The target is a MoaD family protein from a Candidatus Bathyarchaeota archaeon.

Target sequence: MSVRVRVLLHANFRETVGKREIIEEINSNSTLRDILDKLAQKYGRDFKQIVDPGTGAISLEFLVSINGRIMRDANVKLNNDDVLILSIPVGGG

Starting nanobody, numbered sequentially along the chain: QVQLQESGGGLVMTGGSLRLSCAVSGRGIVIVTVAWFRQAPGKEREFVSGMDLFDGTTYSADSVKDRFTISRDKTKNTVYLQMNSLKPEDTAVYYCAASWLYMKDGRLYESDVHYWGQGTQVTVSS

Folding the sequences together gives this model.
Amino acid sequence: MSVRVRVLLHANFRETVGKREIIEEINSNSTLRDILDKLAQKYGRDFKQIVDPGTGAISLEFLVSINGRIMRDANVKLNNDDVLILSIPVGGG
Amino acid sequence: QVQLQESGGGLVMTGGSLRLSCAVSGRGIVIVTVAWFRQAPGKEREFVSGMDLFDGTTYSADSVKDRFTISRDKTKNTVYLQMNSLKPEDTAVYYCAASWLYMKDGRLYESDVHYWGQGTQVTVSS
């Protein structure tokens, strides 16, 4: 069983991937941490910096959300059609 | 949970101007798009203008793009709609809308709206 997750990319993540949105398919029991690890393998280590490998805590230097809700812990299960936002706090407008 | 509070509506003469405000409040939530919709009596609600809060990209409906400007004040968490050269056909209830999704095809689709304001009346008289 797999789930499909939409990933909205801002800041350096958008530049690294070259798209503002991608779709990832992952195993149905996967967590936010698992999708971030997949992205790090696929696009580079910028995605590994988001999560503390020992605790699963999301670094305060990054903005990560699931369906609009800001996340501080990557050890959360993902559901089909979840929308992730990956960004950093950068001025712009 | 996000709350959207519109203000600035009222009665104005043809050719006049109004500035609508949408105050965005709520904690722990990320909003990507804020947009204005309007609904005239007996008509379907329609997209007016929208802004991507991350990169500042804006879109406006063709019928208003020369007259209406969307902007924001980042320090007050407020989005504005400056409406100039108002016409009687602009008479409607104006709604603020917010979404954690991007705009597509130069607009925000109602099916992608996650939060709605209560609306503010704009009446343009001859």
């Amino acid at each position: 069983m797999s789930v499909r997750v939409r990933v909205l990319l801002h800041a350096n993540f958008r530049e690294t991937v070259g798209k503002r949105e991608i779709i990832e398919e992952i195993n149905s029991n996967s967590t936010l941490r698992d999708i971030l690890d997949k992205l790090a393998q696929k696009y580079g280590r910028d995605f590994k910096q988001i999560v503390d490998p020992g605790t699963g805590a999301i670094s305060l230097e990054f903005l990560v959300s699931i369906n609009g809700r800001i996340m501080r812990d990557a050890n959360v299960k993902l559901n089909n059609d979840d929308v992730l936002i990956l960004s950093i706090p950068v001025g712009g407008g | 949970q996000v709350q959207l509070q519109e203000s600035g509506g009222g009665l104005v003469m043809t050719g006049g101007s109004l500035r609508l405000s949408c105050a965005v409040s709520g904690r722990g939530i990320v909003i990507v798009t804020v947009a204005w919709f309007r609904q005239a009596p007996g008509k379907e609600r329609e997209f007016v203008s929208g802004m991507d809060l991350f990169d500042g990209t804006t879109y406006s409906a063709d019928s208003v793009k020369d007259r209406f400007t969307i902007s924001r004040d980042k320090t007050k968490n407020t989005v504005y709609l400056q409406m100039n050269s108002l016409k009687p056909e602009d008479t409607a209830v104006y709604y603020c809308a917010a979404s954690w999704l991007y705009m597509k095809d130069g607009r925000l689709y109602e099916s992608d709206v996650h939060y709605w304001g209560q609306g503010t009346q704009v009446t343009v008289s001859s």

All structures and binding effects described here are computed predictions, and none come from measurements.

## Round 1: G28F, I29Y and E110D

The triple substitution G28F, I29Y and E110D is predicted to enhance affinity, and the variant becomes the current lead. In the binder's CDR1, Gly28 makes a backbone hydrogen bond with target Ile70, whereas Phe28 packs against that residue. Ile29 rests on target Gly68 and Arg69, while Tyr29 only grazes Leu63, Ile70 and Val90. Position 110, in CDR3, has no steady contact as either acid.

The whole pose shifts. Binder Val30 loses its backbone hydrogen bond to target Gly68 and its contact with Ile70, and binder Trp100 leaves target Asn67. In exchange, binder Val32 meets target His10, binder Asp52 forms a salt bridge with target Arg14, and binder Leu53 packs on target Val90. The gain may come from this reseating, but no single substitution can be credited from this round.

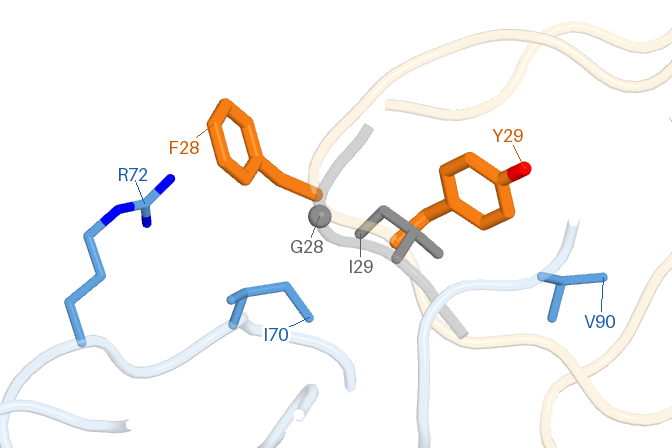
I29Y and G28F near target Ile70, Arg72 and Val90, with the old binder laid onto the new pose (old side chains gray, new ones orange, target residues blue). Here and below, any dashes link polar atoms that lie close in one sampled model; the discussion ignores those that don't recur across predictions.

## Round 2: F28Y, I31N and Y102D

Placing F28Y, I31N and Y102D in the current lead shifts predicted binding very unfavorably, and no reliable pose emerges. In the lead, Phe28 packs on target Ile70, and Ile31 brushes target His10, Ser87 and Val90. Tyr102, in CDR3, lies against target His10, Arg14 and Arg20 and hydrogen-bonds to Arg14 and the Leu9 backbone. Aspartate might suit the arginines in charge, but it lacks the ring's surface and reach. Either CDR1 change could also contribute.

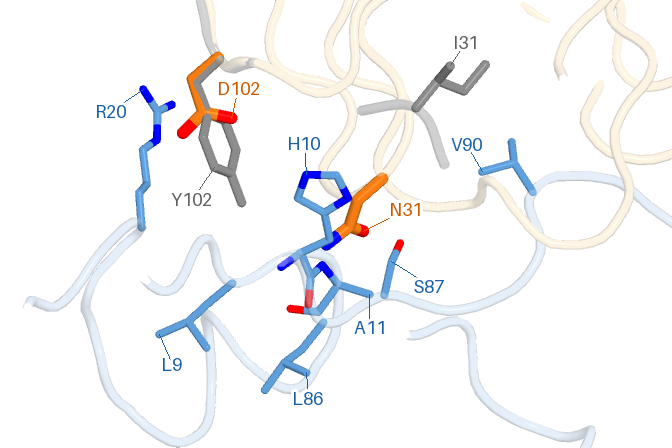
Y102D and I31N, laid onto the earlier pose, near target Leu9, His10, Arg20, Ser87 and Val90.

## Round 3: V30Y

Consider V30Y. Relative to the current lead, predicted affinity is sharply lowered. Binder Val30 packs on target Leu63, Ser65 and Ile85, a largely nonpolar patch of β-strand surface. The tyrosine variant has no dependable pose, plausibly because the ring is too large for this site.

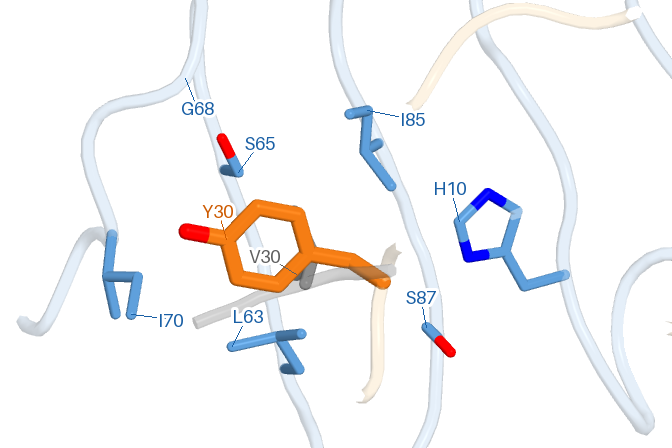
V30Y among target Leu63, Ser65, Ile70 and Ile85.

## Round 4: V30G

With V30G, the modelled complex seems far more loosely bound, and the binder cannot be placed with confidence. Glycine removes the side chain that covers target Leu63, Ser65 and Ile85 and makes the loop more flexible. The site apparently needs to be filled.

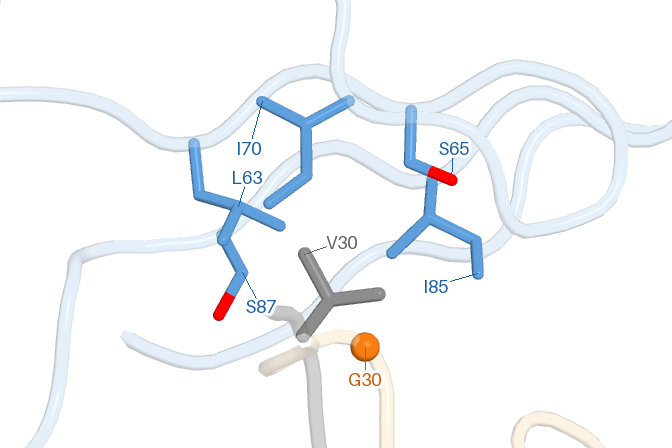
V30G beside target Leu63, Ser65 and Ile85.

## Round 5: V30T

Computationally, the binder carrying V30T binds much less favorably than the current lead, with no trustworthy pose. Threonine has nearly the shape of valine but replaces a methyl group with a hydroxyl. Burying that hydroxyl against target Leu63 and Ile85 is probably costly, even with Ser65 nearby, so size alone seems insufficient.

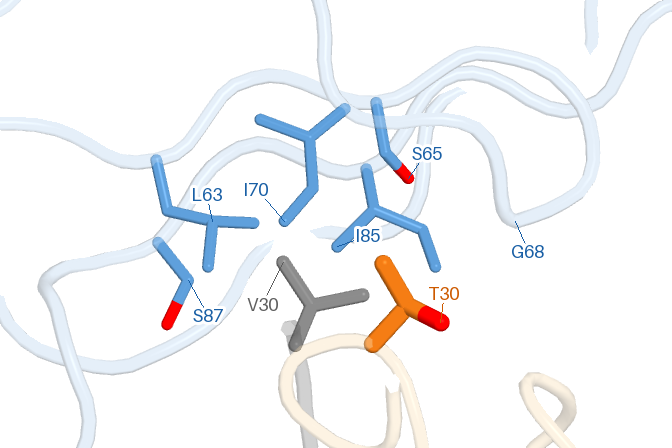
V30T near target Leu63, Ser65, Ile85 and Ser87.

## Round 6: Y29I

The reversion Y29I is classed as strongly affinity-reducing in the prediction, and it leaves the pose uncertain. Binder Tyr29 makes only glancing contact with target Leu63, Ile70 and Val90, which does not explain so large a loss. Because the other round 1 substitutions remain in place, the result suggests that they depend on the tyrosine.

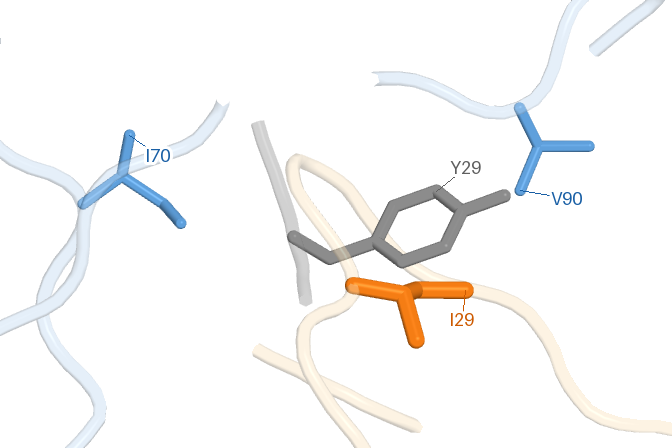
Y29I near target Ile70 and Val90.

## Round 7: Y102M

Y102M, when placed in the current lead, moves predicted binding far in the unfavorable direction, and no convincing pose is found. Methionine is long and nonpolar, but it has neither a flat ring to lay against target His10, Arg14 and Arg20 nor a hydroxyl for hydrogen bonding. Hydrophobic bulk appears to be a poor replacement for the binder's tyrosine.

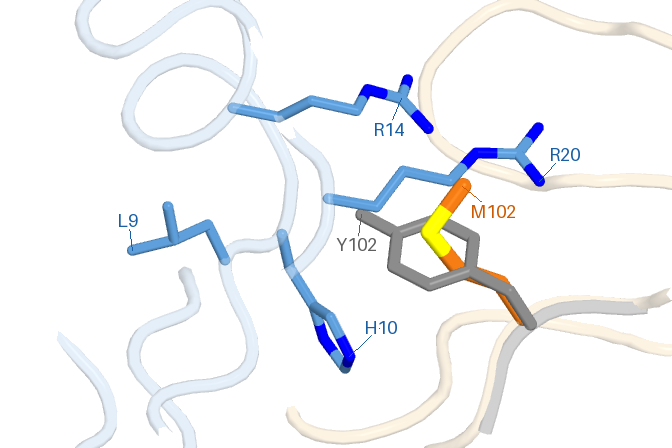
Y102M, laid onto the earlier pose, with target Leu9, His10, Arg14 and Arg20.

## Round 8: W100Y

Consider W100Y, in CDR3. Computed affinity falls far below that of the current lead. Like the tryptophan, binder Tyr100 makes a backbone hydrogen bond to target His10 and packs on Gly68 and Ile85, and it also reaches Asn67. Elsewhere, binder Leu53 loses target Val90. These modest changes hardly account for the drop, although the broader indole may cover the surface better.

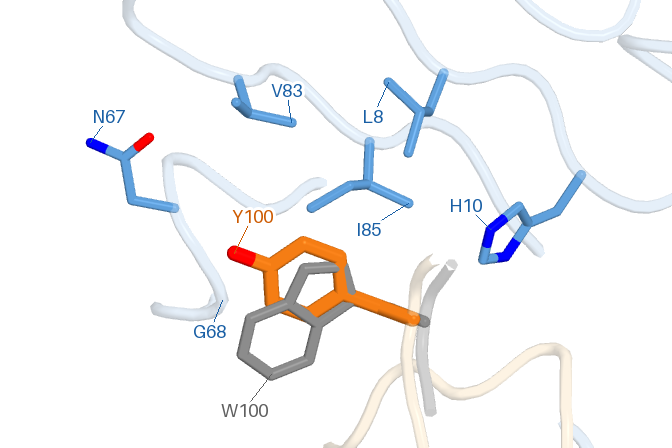
W100Y among target His10, Asn67, Gly68 and Ile85.

## Round 9: F28D, V30S and I31V

With F28D, V30S and I31V together, the predicted complex seems much more loosely bound and has no well-defined pose. Binder Asp28 puts a charge where phenylalanine covers target Ile70, Ser30 offers a small polar group to target Leu63 and Ile85, and Val31 shortens a side chain that is only lightly engaged. The earlier results at position 30 make the serine a likely contributor, though it is not isolated.

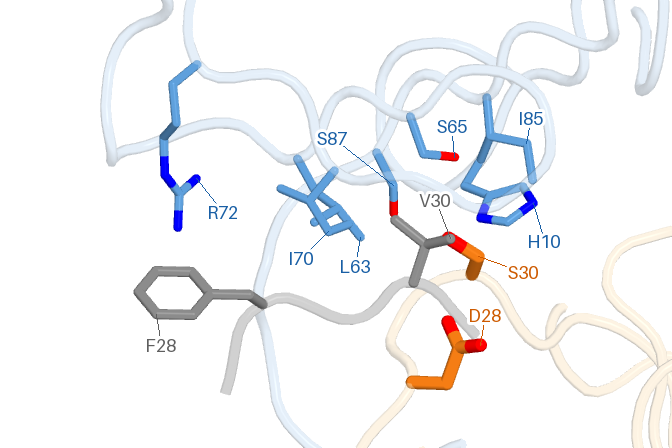
V30S and F28D near target Leu63, Ser65, Ile70, Arg72 and Ile85.

## Round 10: V30I

In the computation, the binder carrying V30I compares very poorly with the current lead, and its placement is unresolved. Isoleucine keeps the branching and nonpolar character of valine and adds just one carbon. The fit against target Leu63, Ser65 and Ile85 therefore appears to leave little spare room.

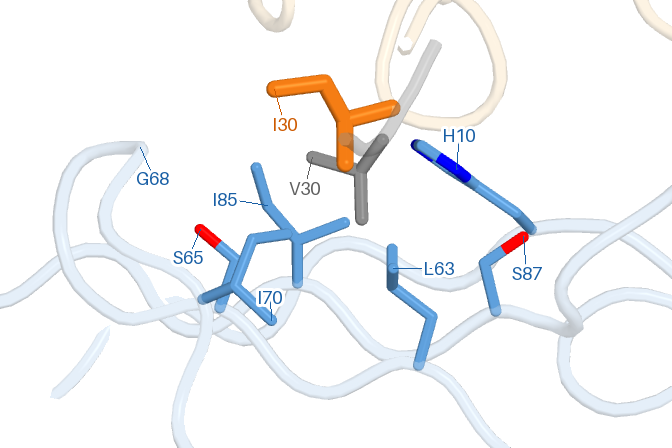
V30I against target Leu63, Ser65, Ile70 and Ile85.

## Round 11: V30I, W100R and Y102I

The combination V30I, W100R and Y102I is predicted to be strongly affinity-reducing, with no credible pose. V30I is already damaging alone. Binder Arg100 also replaces the indole on target Gly68 and Ile85 with a flexible, charged chain, and Ile102 removes the ring and hydroxyl beside target His10 and Arg14. Their separate effects cannot be resolved.

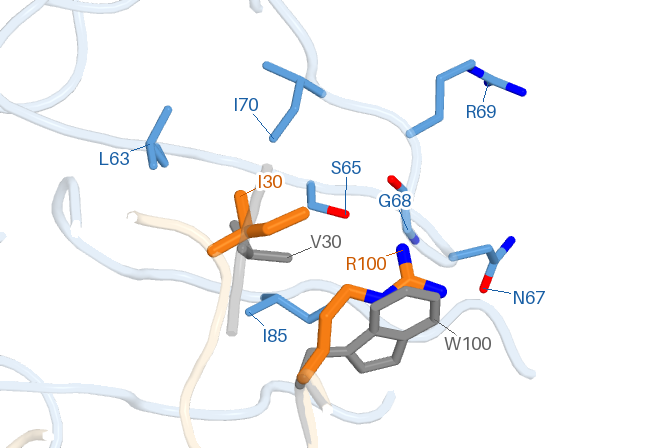
V30I and W100R, laid onto the earlier pose, near target Leu63, Ser65, Asn67, Gly68 and Ile85.

## Round 12: Y29V

Introducing Y29V into the current lead shifts modelled binding very unfavorably. Binder Val29 skims target Gly68 and Ile70, and the pose moves. Backbone hydrogen bonds return between binder residue 28 and target Ile70 and between binder Val30 and target Gly68, and Val30 again packs on Ile70. The contacts that binder Val32, Asp52 and Leu53 gain in round 1 disappear.

This largely restores the starting arrangement. Together with Y29I, it suggests that the large ring at position 29 helps select the more favorable pose, which smaller branched side chains do not sustain.

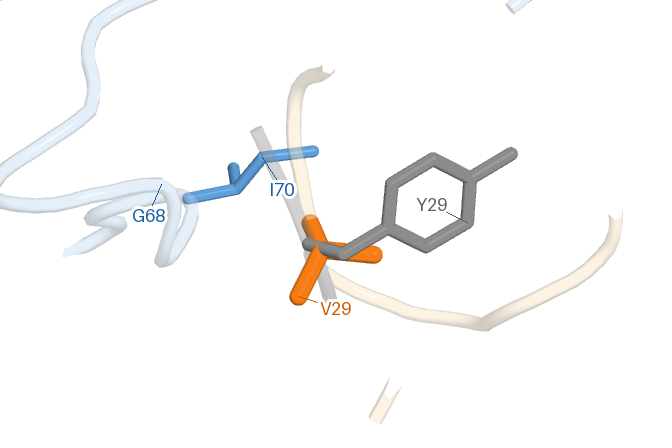
Y29V beside target Gly68 and Ile70, with the old binder laid onto the new pose.

## Round 13: V30I, I31H and F54L

Consider V30I, I31H and F54L together. Predicted affinity is greatly lowered, and no pose is well supported. In the lead, Phe54 of CDR2 spans target His10, Ala11, Ile88 and Val90, a surface that leucine would probably cover less fully. Binder His31 brings a polar ring to a lightly contacting position. Since V30I alone causes a large loss, little can be concluded about the other two.

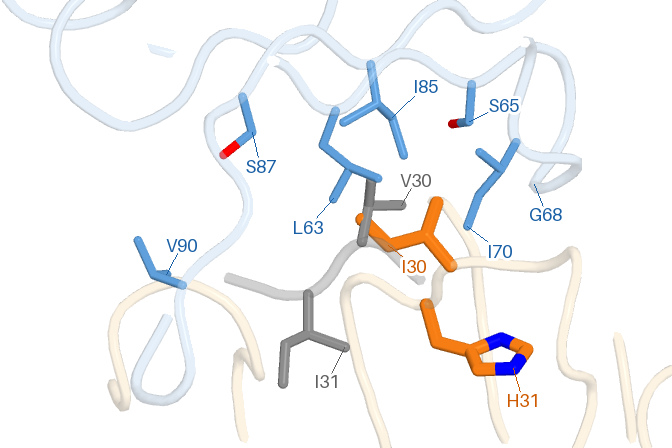
V30I and I31H near target Leu63, Ser65, Ile85, Ser87 and Val90.

## Round 14: L101W

With L101W, the modelled complex seems more tightly bound, and this variant becomes the current lead. Leu101, in CDR3, only brushes target Leu8, whereas Trp101 packs on Arg6, Leu8 and Val83. The indole probably covers strand surface that leucine leaves open, and aromatic rings lie well against arginine. Binder Trp100 also regains target Asn67, while binder Tyr102 gains target Leu8 and loses its hydrogen bond to Arg14.

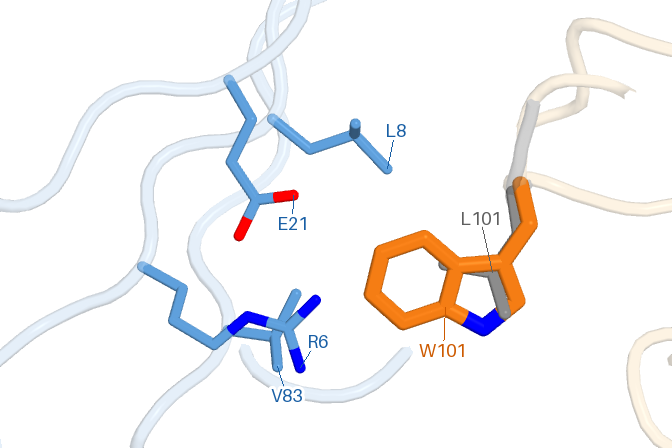
L101W with target Arg6, Leu8, Glu21 and Val83.

## Round 15: Y102N

Computationally, the binder carrying Y102N binds far less favorably than the current lead and yields no reliable pose. Binder Tyr102 now packs on target Leu8, His10, Arg14 and Arg20 and hydrogen-bonds to the Leu9 backbone. Asparagine can form hydrogen bonds but is much shorter. Read alongside Y102M, this suggests that the site needs both ring packing and a polar tip.

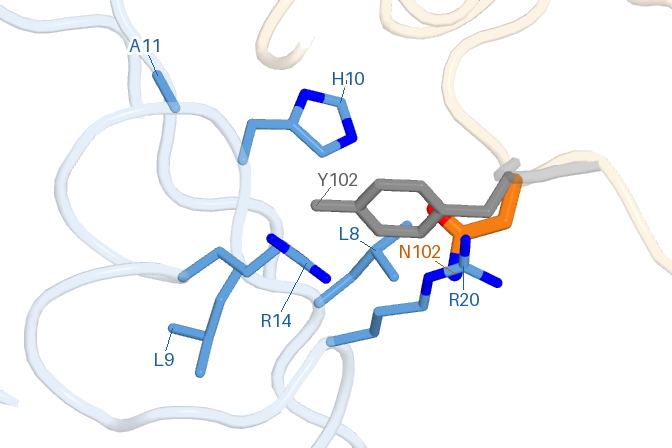
Y102N, laid onto the earlier pose, near target Leu8, Leu9, His10, Arg14 and Arg20.

## Round 16: L53I

The CDR2 substitution L53I is predicted to be affinity-enhancing and is carried forward into the current lead. Both side chains pack on target Val90, so the contacts do not explain the gain. The β-branched isoleucine may fit that nonpolar residue more closely or steady the binder's loop.

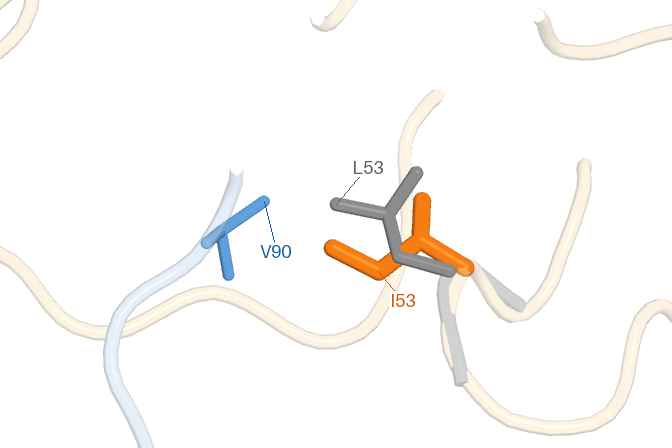
L53I beside target Val90.

## Round 17: Y29I, T57P and W100Y

Y29I, T57P and W100Y, placed together in the current lead, shift predicted binding very unfavorably and leave the pose undetermined. The binder gives up Tyr29, now packed on target Val90, and Trp100, packed on target Asn67, Gly68 and Ile85. Each of these substitutions is damaging alone in an earlier lead. Thr57, in CDR2, has no steady contact, and any backbone effect of proline cannot be separated out.

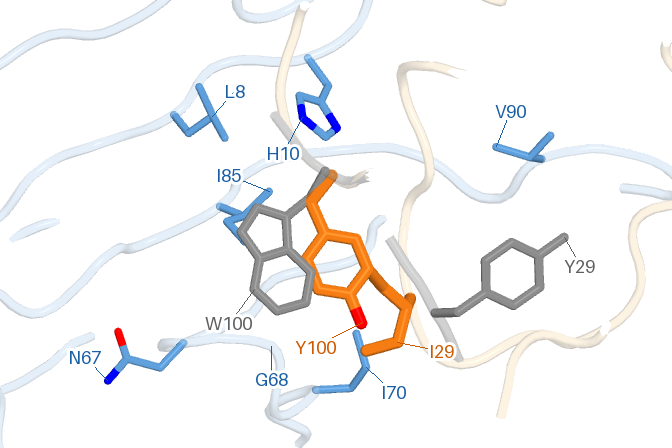
W100Y and Y29I, laid onto the earlier pose, near target His10, Asn67, Gly68, Ile85 and Val90.

## What the target asks of a binder

The best design is the lead from round 16, carrying G28F, I29Y, L53I, L101W and E110D. It is predicted to bind far better than the starting nanobody, with a confidently modelled interface.

Final sequence: QVQLQESGGGLVMTGGSLRLSCAVSGRFYVIVTVAWFRQAPGKEREFVSGMDIFDGTTYSADSVKDRFTISRDKTKNTVYLQMNSLKPEDTAVYYCAASWWYMKDGRLYDSDVHYWGQGTQVTVSS

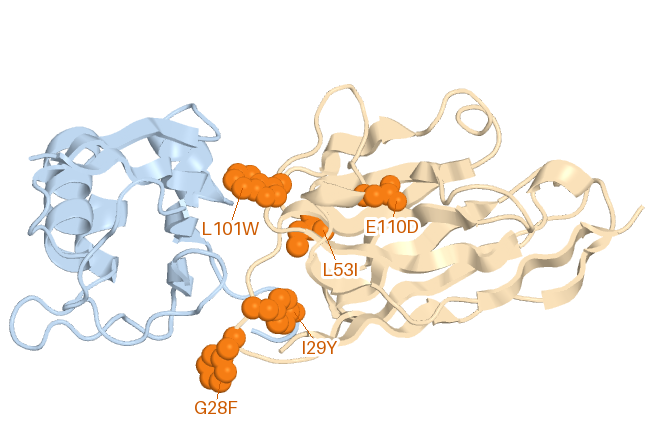
The whole final complex, with the target pale blue, the binder pale orange and the side chains that differ from the start as orange spheres.

The predictions favor a small, closely fitted nonpolar residue on target Leu63, Ser65 and Ile85. Valine at binder position 30 is preferred to every larger, smaller or more polar alternative tried. In CDR3 they favor a run of aromatics: Trp100 on target Asn67, Gly68 and Ile85, with a backbone hydrogen bond to His10; Trp101 on target Arg6, Leu8 and Val83; and Tyr102 among target Leu8, His10, Arg14 and Arg20, hydrogen-bonded to the Leu9 backbone.

Around target Val90, the favored binder residues are Tyr29, which appears to help set the pose, and Ile53. The final model also places binder Phe54 across target His10, Ala11, Ile88 and Val90, Val32 on target His10, Phe28 on target Arg72, and framework Asn77 on target Gly91, while binder Asp55 forms a salt bridge with target Arg14. None of these last positions is tested alone.

The predictions argue against changing the size or polarity of binder Val30, replacing Tyr29 with a small branched residue, shrinking Trp100, or giving up the aromatic ring and hydroxyl of Tyr102.